Designing a nanobody against Csm2

The target is the CRISPR system Cms protein Csm2 from Thermotoga.

Target sequence: MEKENISLKKDVKELVREAERLSQELKKLKLNTTQLRKFHGYLTKIWSKYIYRKNEYSDHPEVFRKEILDDIHFMKIFLAYQVGRGQSGVEKLKETLEPLIDEIENGKDFEKFKKFYDAIVAYHKFYLSKENSEEDK

Starting nanobody, numbered sequentially along the chain: EVQLVESGGGVVQPGGSLRLSCAASGSISSIFLMAWYRQAPGKQRELVALITDRGNIKSADSVKGRFTISRVNAKDTVYLQMNSLRPEDTALYYCYMLEDLPDTFNPYWGQGTLVTVSS

Structure prediction before any mutation:
């Protein structure tokens, strides 16, 4: 199965399915929930700034690049650093997210990326709840 | 509430040296990463160098061997030693710090300090 074929050019339904598959794999790789949520917290701060001035960014791509896109690309540094720390499962997250980050050129691309990441977080939480309820405790 | 305060910028001749410093004006609980960025006129802001809480360093190829980043964790301070300065190093230099919190990372940006390299 070609896991690196995920692209923001796919429709949202397909992206959500890929997010579910990734979340199952990240669980198998024992990705720390804290790391996933930290990246989500950072992304959510950028998202809040984007949504507040969405129409301006749509009309002025140069402002979008300076104020939003550069911050999104900074996530690649976090991912690389956490791989260097030997955090379980982060290499798979990095391999998946970096090409998608590189595809972001405008607000619509960012909206798709945000939905994809939100879906990863949601499915990861779901599968952790399912695992806990299956344990004899 | 927390502000990053840069200092050390100025005018210098080619081949000269400057040392930039940046300190947080308040308490930051855990700083995971400190960095310097620069923006030359008409160009995009670019990473110059970063240093992590464990001492790992990454620098732009254009400054390797000439610029050295360092940090003093007890003072929440980052430095950039700039040697063998060239006219193309002329830029506004920004300090950046990333706080490591339980539920997120929190970025801080400085307002910038100007470095001018001219004969």
């Amino acid at each position: 199965m070609e896991k690196e074929n995920i692209s923001l050019k796919k429709d949202v339904k397909e992206l959500v399915r890929e997010a579910e598959r990734l979340s199952q794999e990240l669980k198998k790789l024992k990705l720390n929930t804290t790391q996933l949520r930290k990246f989500h917290g950072y992304l959510t701060k950028i998202w809040s700034k984007y949504i507040y001035r969405k129409n301006e960014y749509s009309d002025h791509p140069e402002v979008f690049r300076k104020e939003i896109l550069d911050d999104i690309h900074f996530m690649k540094i976090f991912l690389a650093y956490q791989v260097g720390r030997g955090q379980s499962g982060v290499e798979k997250l990095k391999e998946t997210l970096e090409p998608l980050i590189d595809e972001i050129e405008n607000g619509k691309d960012f909206e798709k990326f945000k939905k994809f990441y939100d879906a990863i977080v949601a499915y990861h939480k779901f599968y952790l709840s399912k695992e806990n309820s299956e344990e004899d405790k | 509430e927390v502000q990053l305060v840069e200092s050390g910028g100025g005018v210098v001749q080619p081949g000269g040296s400057l040392r930039l410093s940046c300190a947080a004006s308040g308490s930051i609980s855990s700083i995971f990463l400190m960095a310097w960025y620069r923006q030359a006129p008409g160009k995009q802001r670019e990473l110059v160098a970063l240093i992590t809480d464990r001492g790992n360093i990454k620098s732009a190829d254009s400054v390797k061997g000439r610029f050295t980043i360092s940090r003093v964790n007890a003072k929440d301070t980052v430095y950039l030693q700039m040697n063998s300065l060239r006219p193309e190093d002329t830029a506004l230099y920004y300090c950046y710090m990333l706080e490591d919190l339980p539920d997120t990372f929190n970025p801080y940006w400085g307002q910038g300090t100007l470095v001018t390299v001219s004969s």

All structures and outcomes here are computed predictions, plausible but untested by experiment.

1. What does I31R in the binder's CDR1 do to the starting design? It is expected to enhance affinity. The start has no reliable placement on the target, whereas the edited nanobody settles with Arg31 against the target's Arg85. Arginines can stack, but their like charges repel, so this contact alone does not explain the gain. The edit is carried forward into the parent sequence, the best design so far.

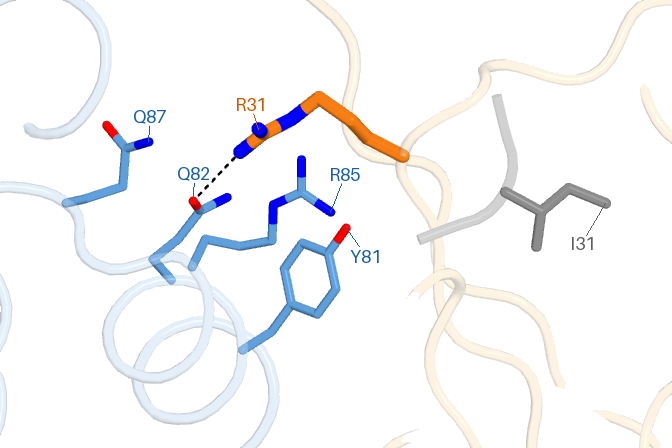
I31R near the target's Tyr81, Gln82, Arg85 and Gln87, with the old binder laid onto the new pose, the old side chain gray, the new one orange and target residues blue. Each close-up shows one of several predicted models, with close polar atoms joined by dashes; the description keeps to bonds found in a majority of the models.

2. How does D103L in CDR3 compare with the parent sequence? It scores about level. Asp103 only grazes the target's Lys38, and leucine just brushes Lys38 and Thr34, while the binder's Gln44 gains contact with the target's Arg65. Position 103 seems too peripheral for this loss of charge to matter. Asp103 stays.

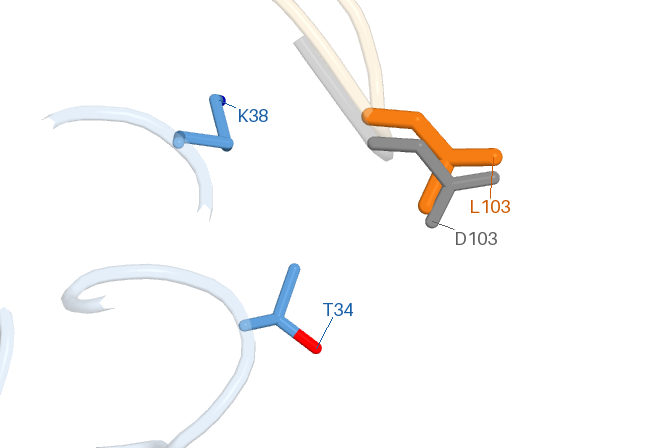
D103L beside the target's Thr34 and Lys38.

3. What follows from L98F, also in CDR3? The variant is expected to be a stronger binder. Leu98 rests against the target's Phe78, and phenylalanine extends that contact to Ile77 and Tyr81. The broad, flat ring probably covers this hydrophobic stretch of helix more fully. Phe98 joins the parent sequence.

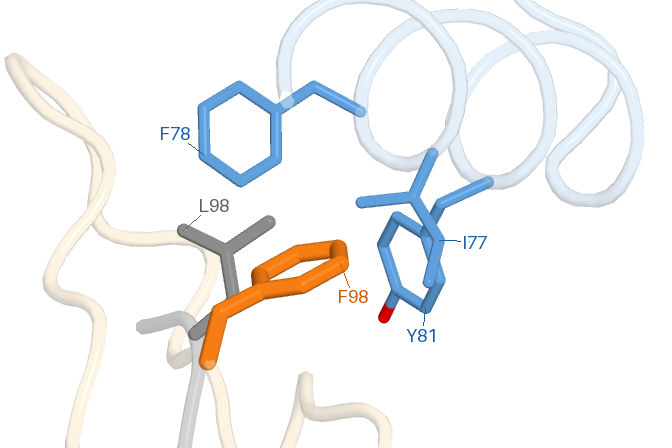
L98F with the target's Ile77, Phe78 and Tyr81.

4. Does lengthening a CDR2 acid with D53E change anything? Predicted affinity is essentially unchanged. Like aspartate, glutamate hydrogen-bonds to the target's Tyr81 and forms a salt bridge with Arg85. It also leans on Tyr81, but the binder's Arg54 loses contact with Arg85. Either acid appears to serve, and Asp53 is retained.

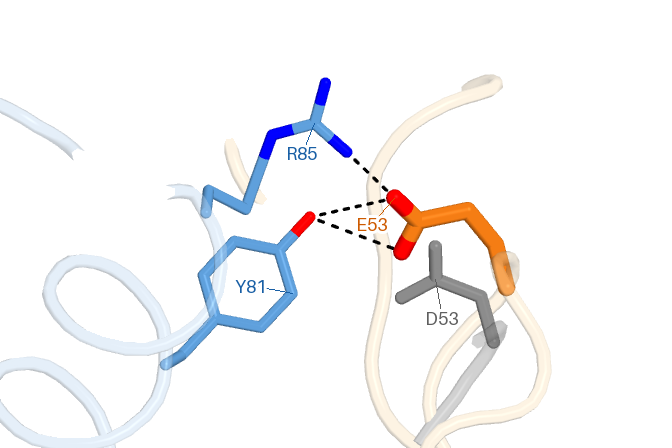
D53E with the target's Tyr81 and Arg85.

5. How does the CDR3 pair F98W/F105Y fare? It scores far below the parent sequence. Trp98 keeps the target's Phe78 and Tyr81 but loses Ile77. Tyr105 lies against Lys38, Phe39 and Phe78 as Phe105 does, and its hydroxyl allows hydrogen bonds to Gln35 and Gln82. Meanwhile, the backbone of the binder's Phe32 loses its hydrogen bond to Tyr81. The larger rings may disturb the fit, but neither edit can be blamed individually, and both are dropped.

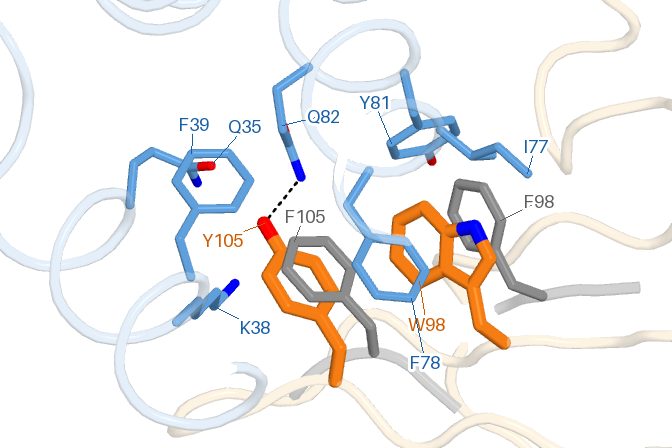
F98W/F105Y among the target's Gln35, Lys38, Phe39, Ile77, Phe78, Tyr81 and Gln82.

6. What happens with D100T in CDR3? This edit is expected to reduce affinity sharply. Asp100 forms a salt bridge with the target's Lys38, hydrogen-bonds to Gln82 and sits against Tyr81. With threonine, the nanobody has no dependable placement. A neutral hydroxyl apparently cannot replace the carboxylate, so Asp100 remains.

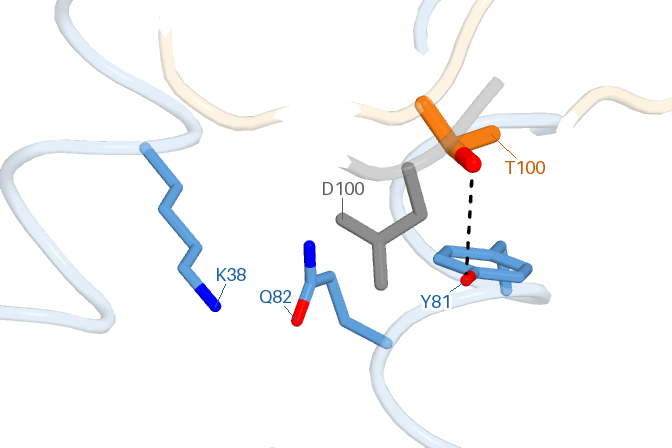
D100T near the target's Lys38, Tyr81 and Gln82.

7. And D100A, at the same position? The result is expected to be a much weaker binder. Alanine offers neither a charge for the target's Lys38 nor a side-chain hydrogen bond for Gln82, and the pose again becomes uncertain. That polar and nonpolar replacements both fail suggests the carboxylate anchors this loop. The parent sequence stands.

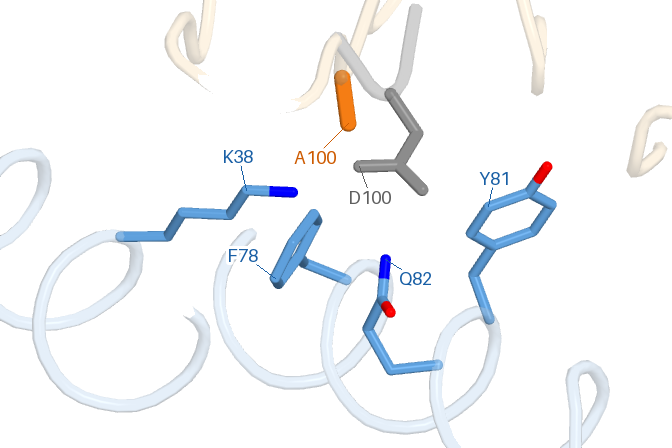
D100A near the target's Lys38, Phe78, Tyr81 and Gln82.

8. Where does Y96L, at the base of CDR3, leave the design? It scores below the parent sequence. Tyr96 lies against the target's Phe74, while leucine makes no lasting contact. The binder's Phe98 picks up Phe74 but gives up Tyr81. The shorter side chain may leave a gap that its neighbor fills at a cost. Tyr96 is kept.

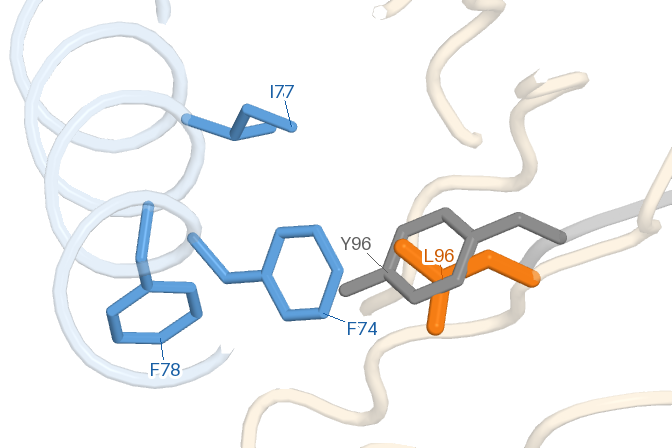
Y96L with the target's Phe74, Ile77 and Phe78.

9. What is the effect of P102N in CDR3? A large drop in affinity is expected. Pro102 only skims the target's Thr34 and Lys38, and asparagine holds no contact. However, the binder's neighboring Leu101 loses its backbone hydrogen bond to Lys38. Proline's rigid ring probably shapes the loop for that bond, which would make it important despite its scant contact. The edit is discarded.

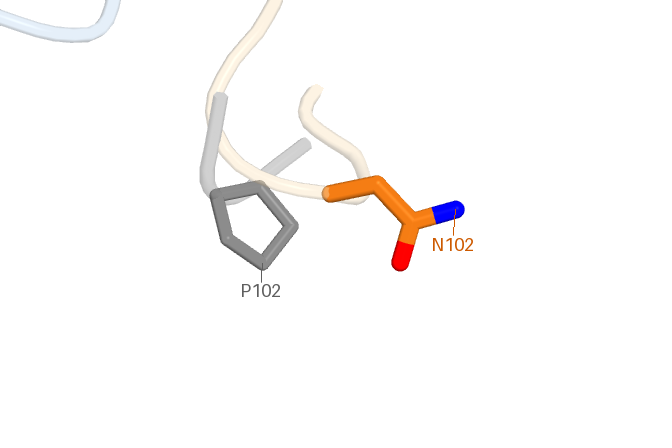
P102N, with the old binder laid onto the new pose and no target residue close enough to be drawn.

10. What about P107M, at another CDR3 proline? It is expected to enhance affinity. Pro107 has no persistent contact, whereas methionine reaches the target's Tyr42 and Phe74. Other binder residues adjust: Arg31 gains Tyr81, Tyr96 gains Ile77 and Phe105 gains Tyr42, while Thr52 loses Tyr81 and Phe105 loses Phe39 and Gln82. The likely benefit is a flexible, nonpolar side chain fitting against aromatic rings. Met107 is carried forward.

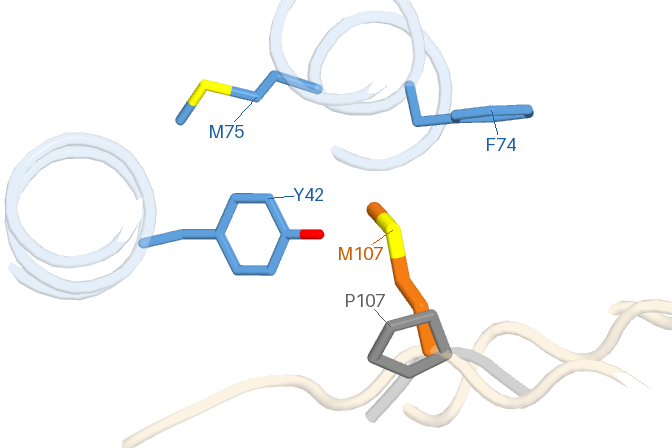
P107M with the target's Tyr42, Phe74 and Met75.

11. With Met107 in place, how does the reversal F98L perform? It scores far below the parent sequence. Leucine touches the same target residues as phenylalanine, namely Ile77, Phe78 and Tyr81, though the binder's Arg31 loses Tyr81. These contacts hardly account for so large a drop. As in trial 3, the ring may simply fit more snugly, and Phe98 stays.

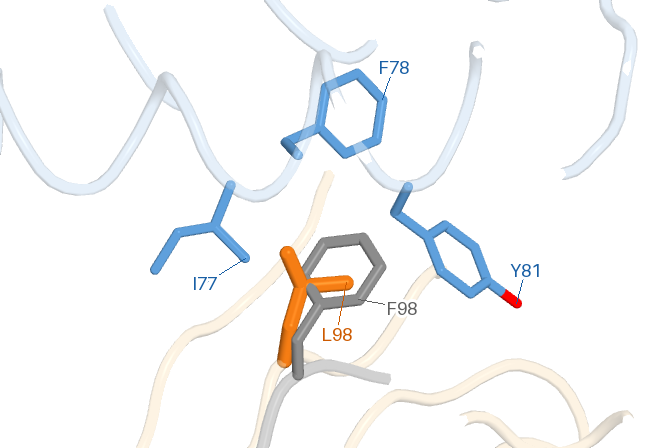
F98L with the target's Ile77, Phe78 and Tyr81.

12. What comes of R54A in CDR2? No real change in affinity is expected. Arg54 lies against the target's Arg85, pairing like charges. Alanine makes no steady contact, and the binder's Asp53 loses its salt bridge to Arg85. Relief from repulsion may offset the lost interactions. The parent sequence keeps Arg54.

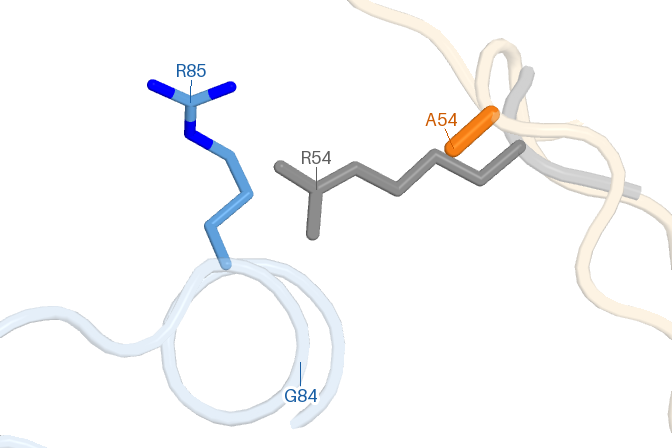
R54A beside the target's Gly84 and Arg85.

13. How does R54N compare? This variant is expected to be a weaker binder than the parent sequence. Asparagine also removes the repulsion, but only brushes the target's Arg85, against which arginine rests. The contacts do not explain why it fares worse when alanine holds level, though its amide may lack a suitable partner. It is not adopted.

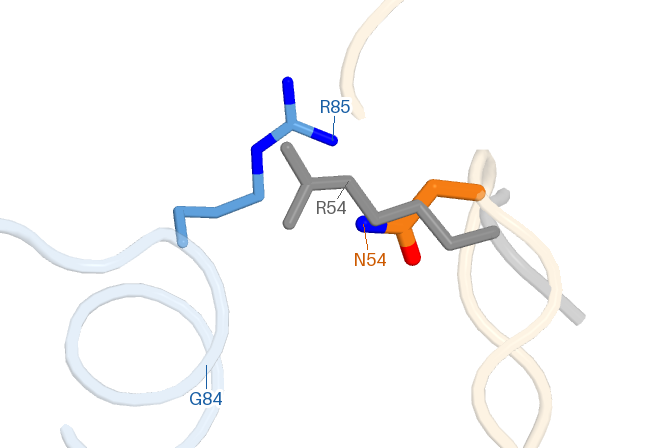
R54N beside the target's Gly84 and Arg85.

14. What does R54Y/T104E, spanning CDR2 and CDR3, produce? The pair scores above the parent sequence. Tyr54 replaces the like-charge pairing with a hydrogen bond to the backbone of the target's Tyr81, and lies across Tyr81, Gly84 and Arg85. Where Thr104 grazes the target's Lys38, Glu104 forms a salt bridge with Lys45. Elsewhere on the binder, Thr52 regains Tyr81, Phe105 regains Phe39 and Met107 adds Phe78, while Arg31 loses Tyr81 and both Tyr96 and Phe98 lose Ile77. Either edit could supply the gain, and both are kept.

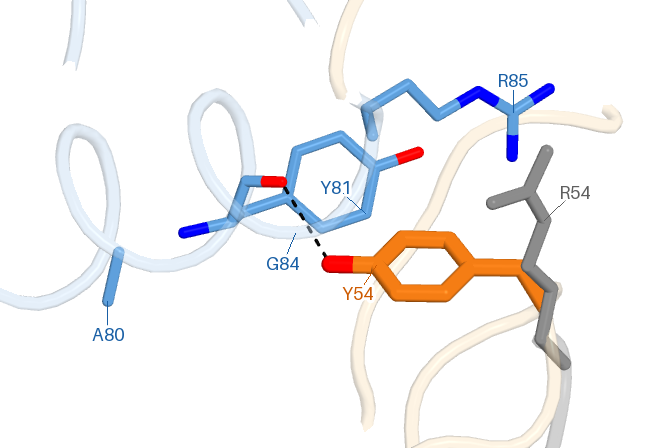
R54Y with the target's Ala80, Tyr81, Gly84 and Arg85.

15. Does T52V, replacing a CDR2 hydroxyl with a methyl group, matter? It is expected to reduce affinity. Valine touches the target's Tyr81 just as threonine does, but the binder's Tyr54 loses its hydrogen bond to that residue's backbone, and Met107 loses the target's Phe78. Since the two side chains are similar in shape, the hydroxyl may help hold CDR2 in position. Thr52 remains.

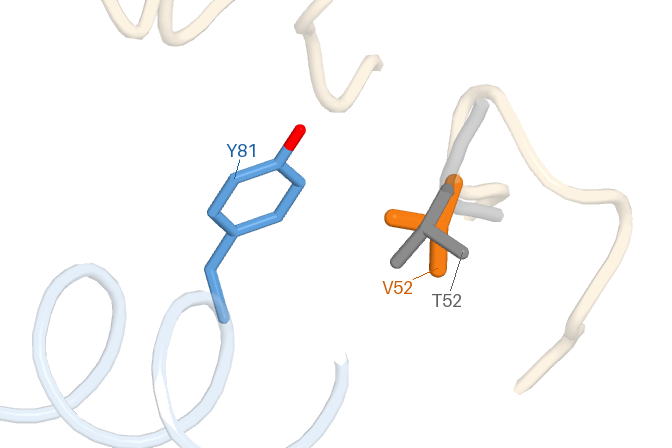
T52V against the target's Tyr81.

16. How does F98E in CDR3 turn out? The design is expected to be a far weaker binder. Phe98 sits against the target's Phe78 and Tyr81, and with glutamate no reliable pose emerges. Burying a charge against this hydrophobic surface is probably costly. Phe98 is retained.

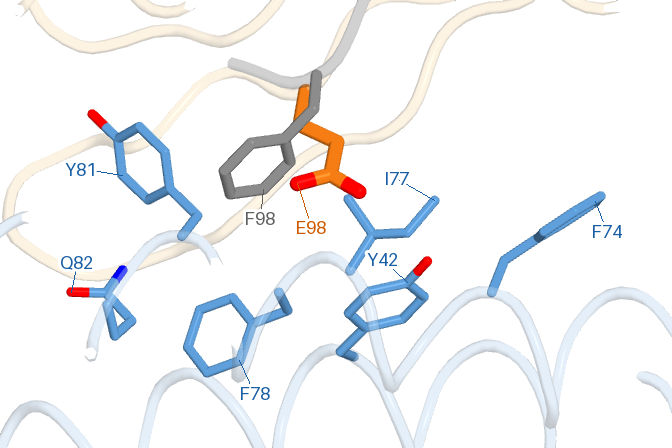
F98E near the target's Tyr42, Phe74, Ile77, Phe78, Tyr81 and Gln82.

The best design is the one from trial 14, carrying I31R/R54Y/L98F/T104E/P107M. It scores far above the start, and its interface is predicted with confidence.

Final sequence: EVQLVESGGGVVQPGGSLRLSCAASGSISSRFLMAWYRQAPGKQRELVALITDYGNIKSADSVKGRFTISRVNAKDTVYLQMNSLRPEDTALYYCYMFEDLPDEFNMYWGQGTLVTVSS

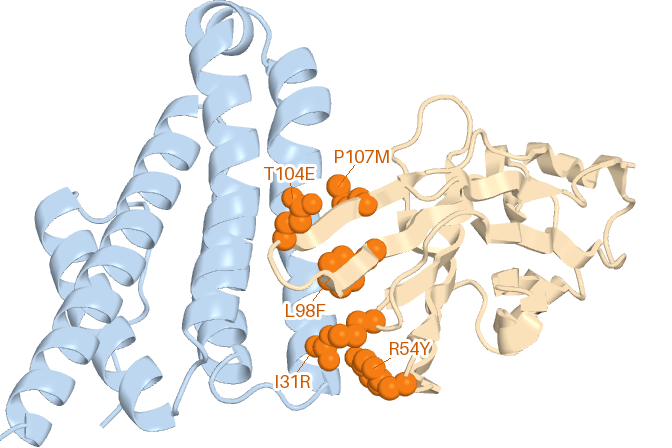
The whole final complex, with the target pale blue, the binder pale orange and side chains that differ from the start as orange spheres.

The predictions favor a binder that covers the target's helical patch of Phe39, Tyr42, Phe74, Ile77, Phe78 and Tyr81 with aromatic and other nonpolar side chains. On the nanobody, that means phenylalanine at 98, tyrosine at 96 and methionine at 107, supported by Leu33, Phe105 and the framework's Tyr37 and Trp109.

Around this patch, the predictions favor acids facing the target's positive charges: aspartate at binder position 100 for Lys38, and aspartate or glutamate at 53 for Arg85. The binder's Glu104 reaches the target's Lys45 and its Tyr54 bonds to the target's Tyr81 backbone, although their benefit is seen only together. Arginine is preferred to isoleucine at binder position 31 despite the nearby like charge, and Pro102 and Thr52 seem to hold their loops in shape.

The binder edits to avoid, by these predictions, are removing the acid at 100, putting leucine or glutamate at 98, shrinking Tyr96 to leucine, placing asparagine at 54 or 102, exchanging Thr52 for valine, and enlarging the rings at 98 and 105 together.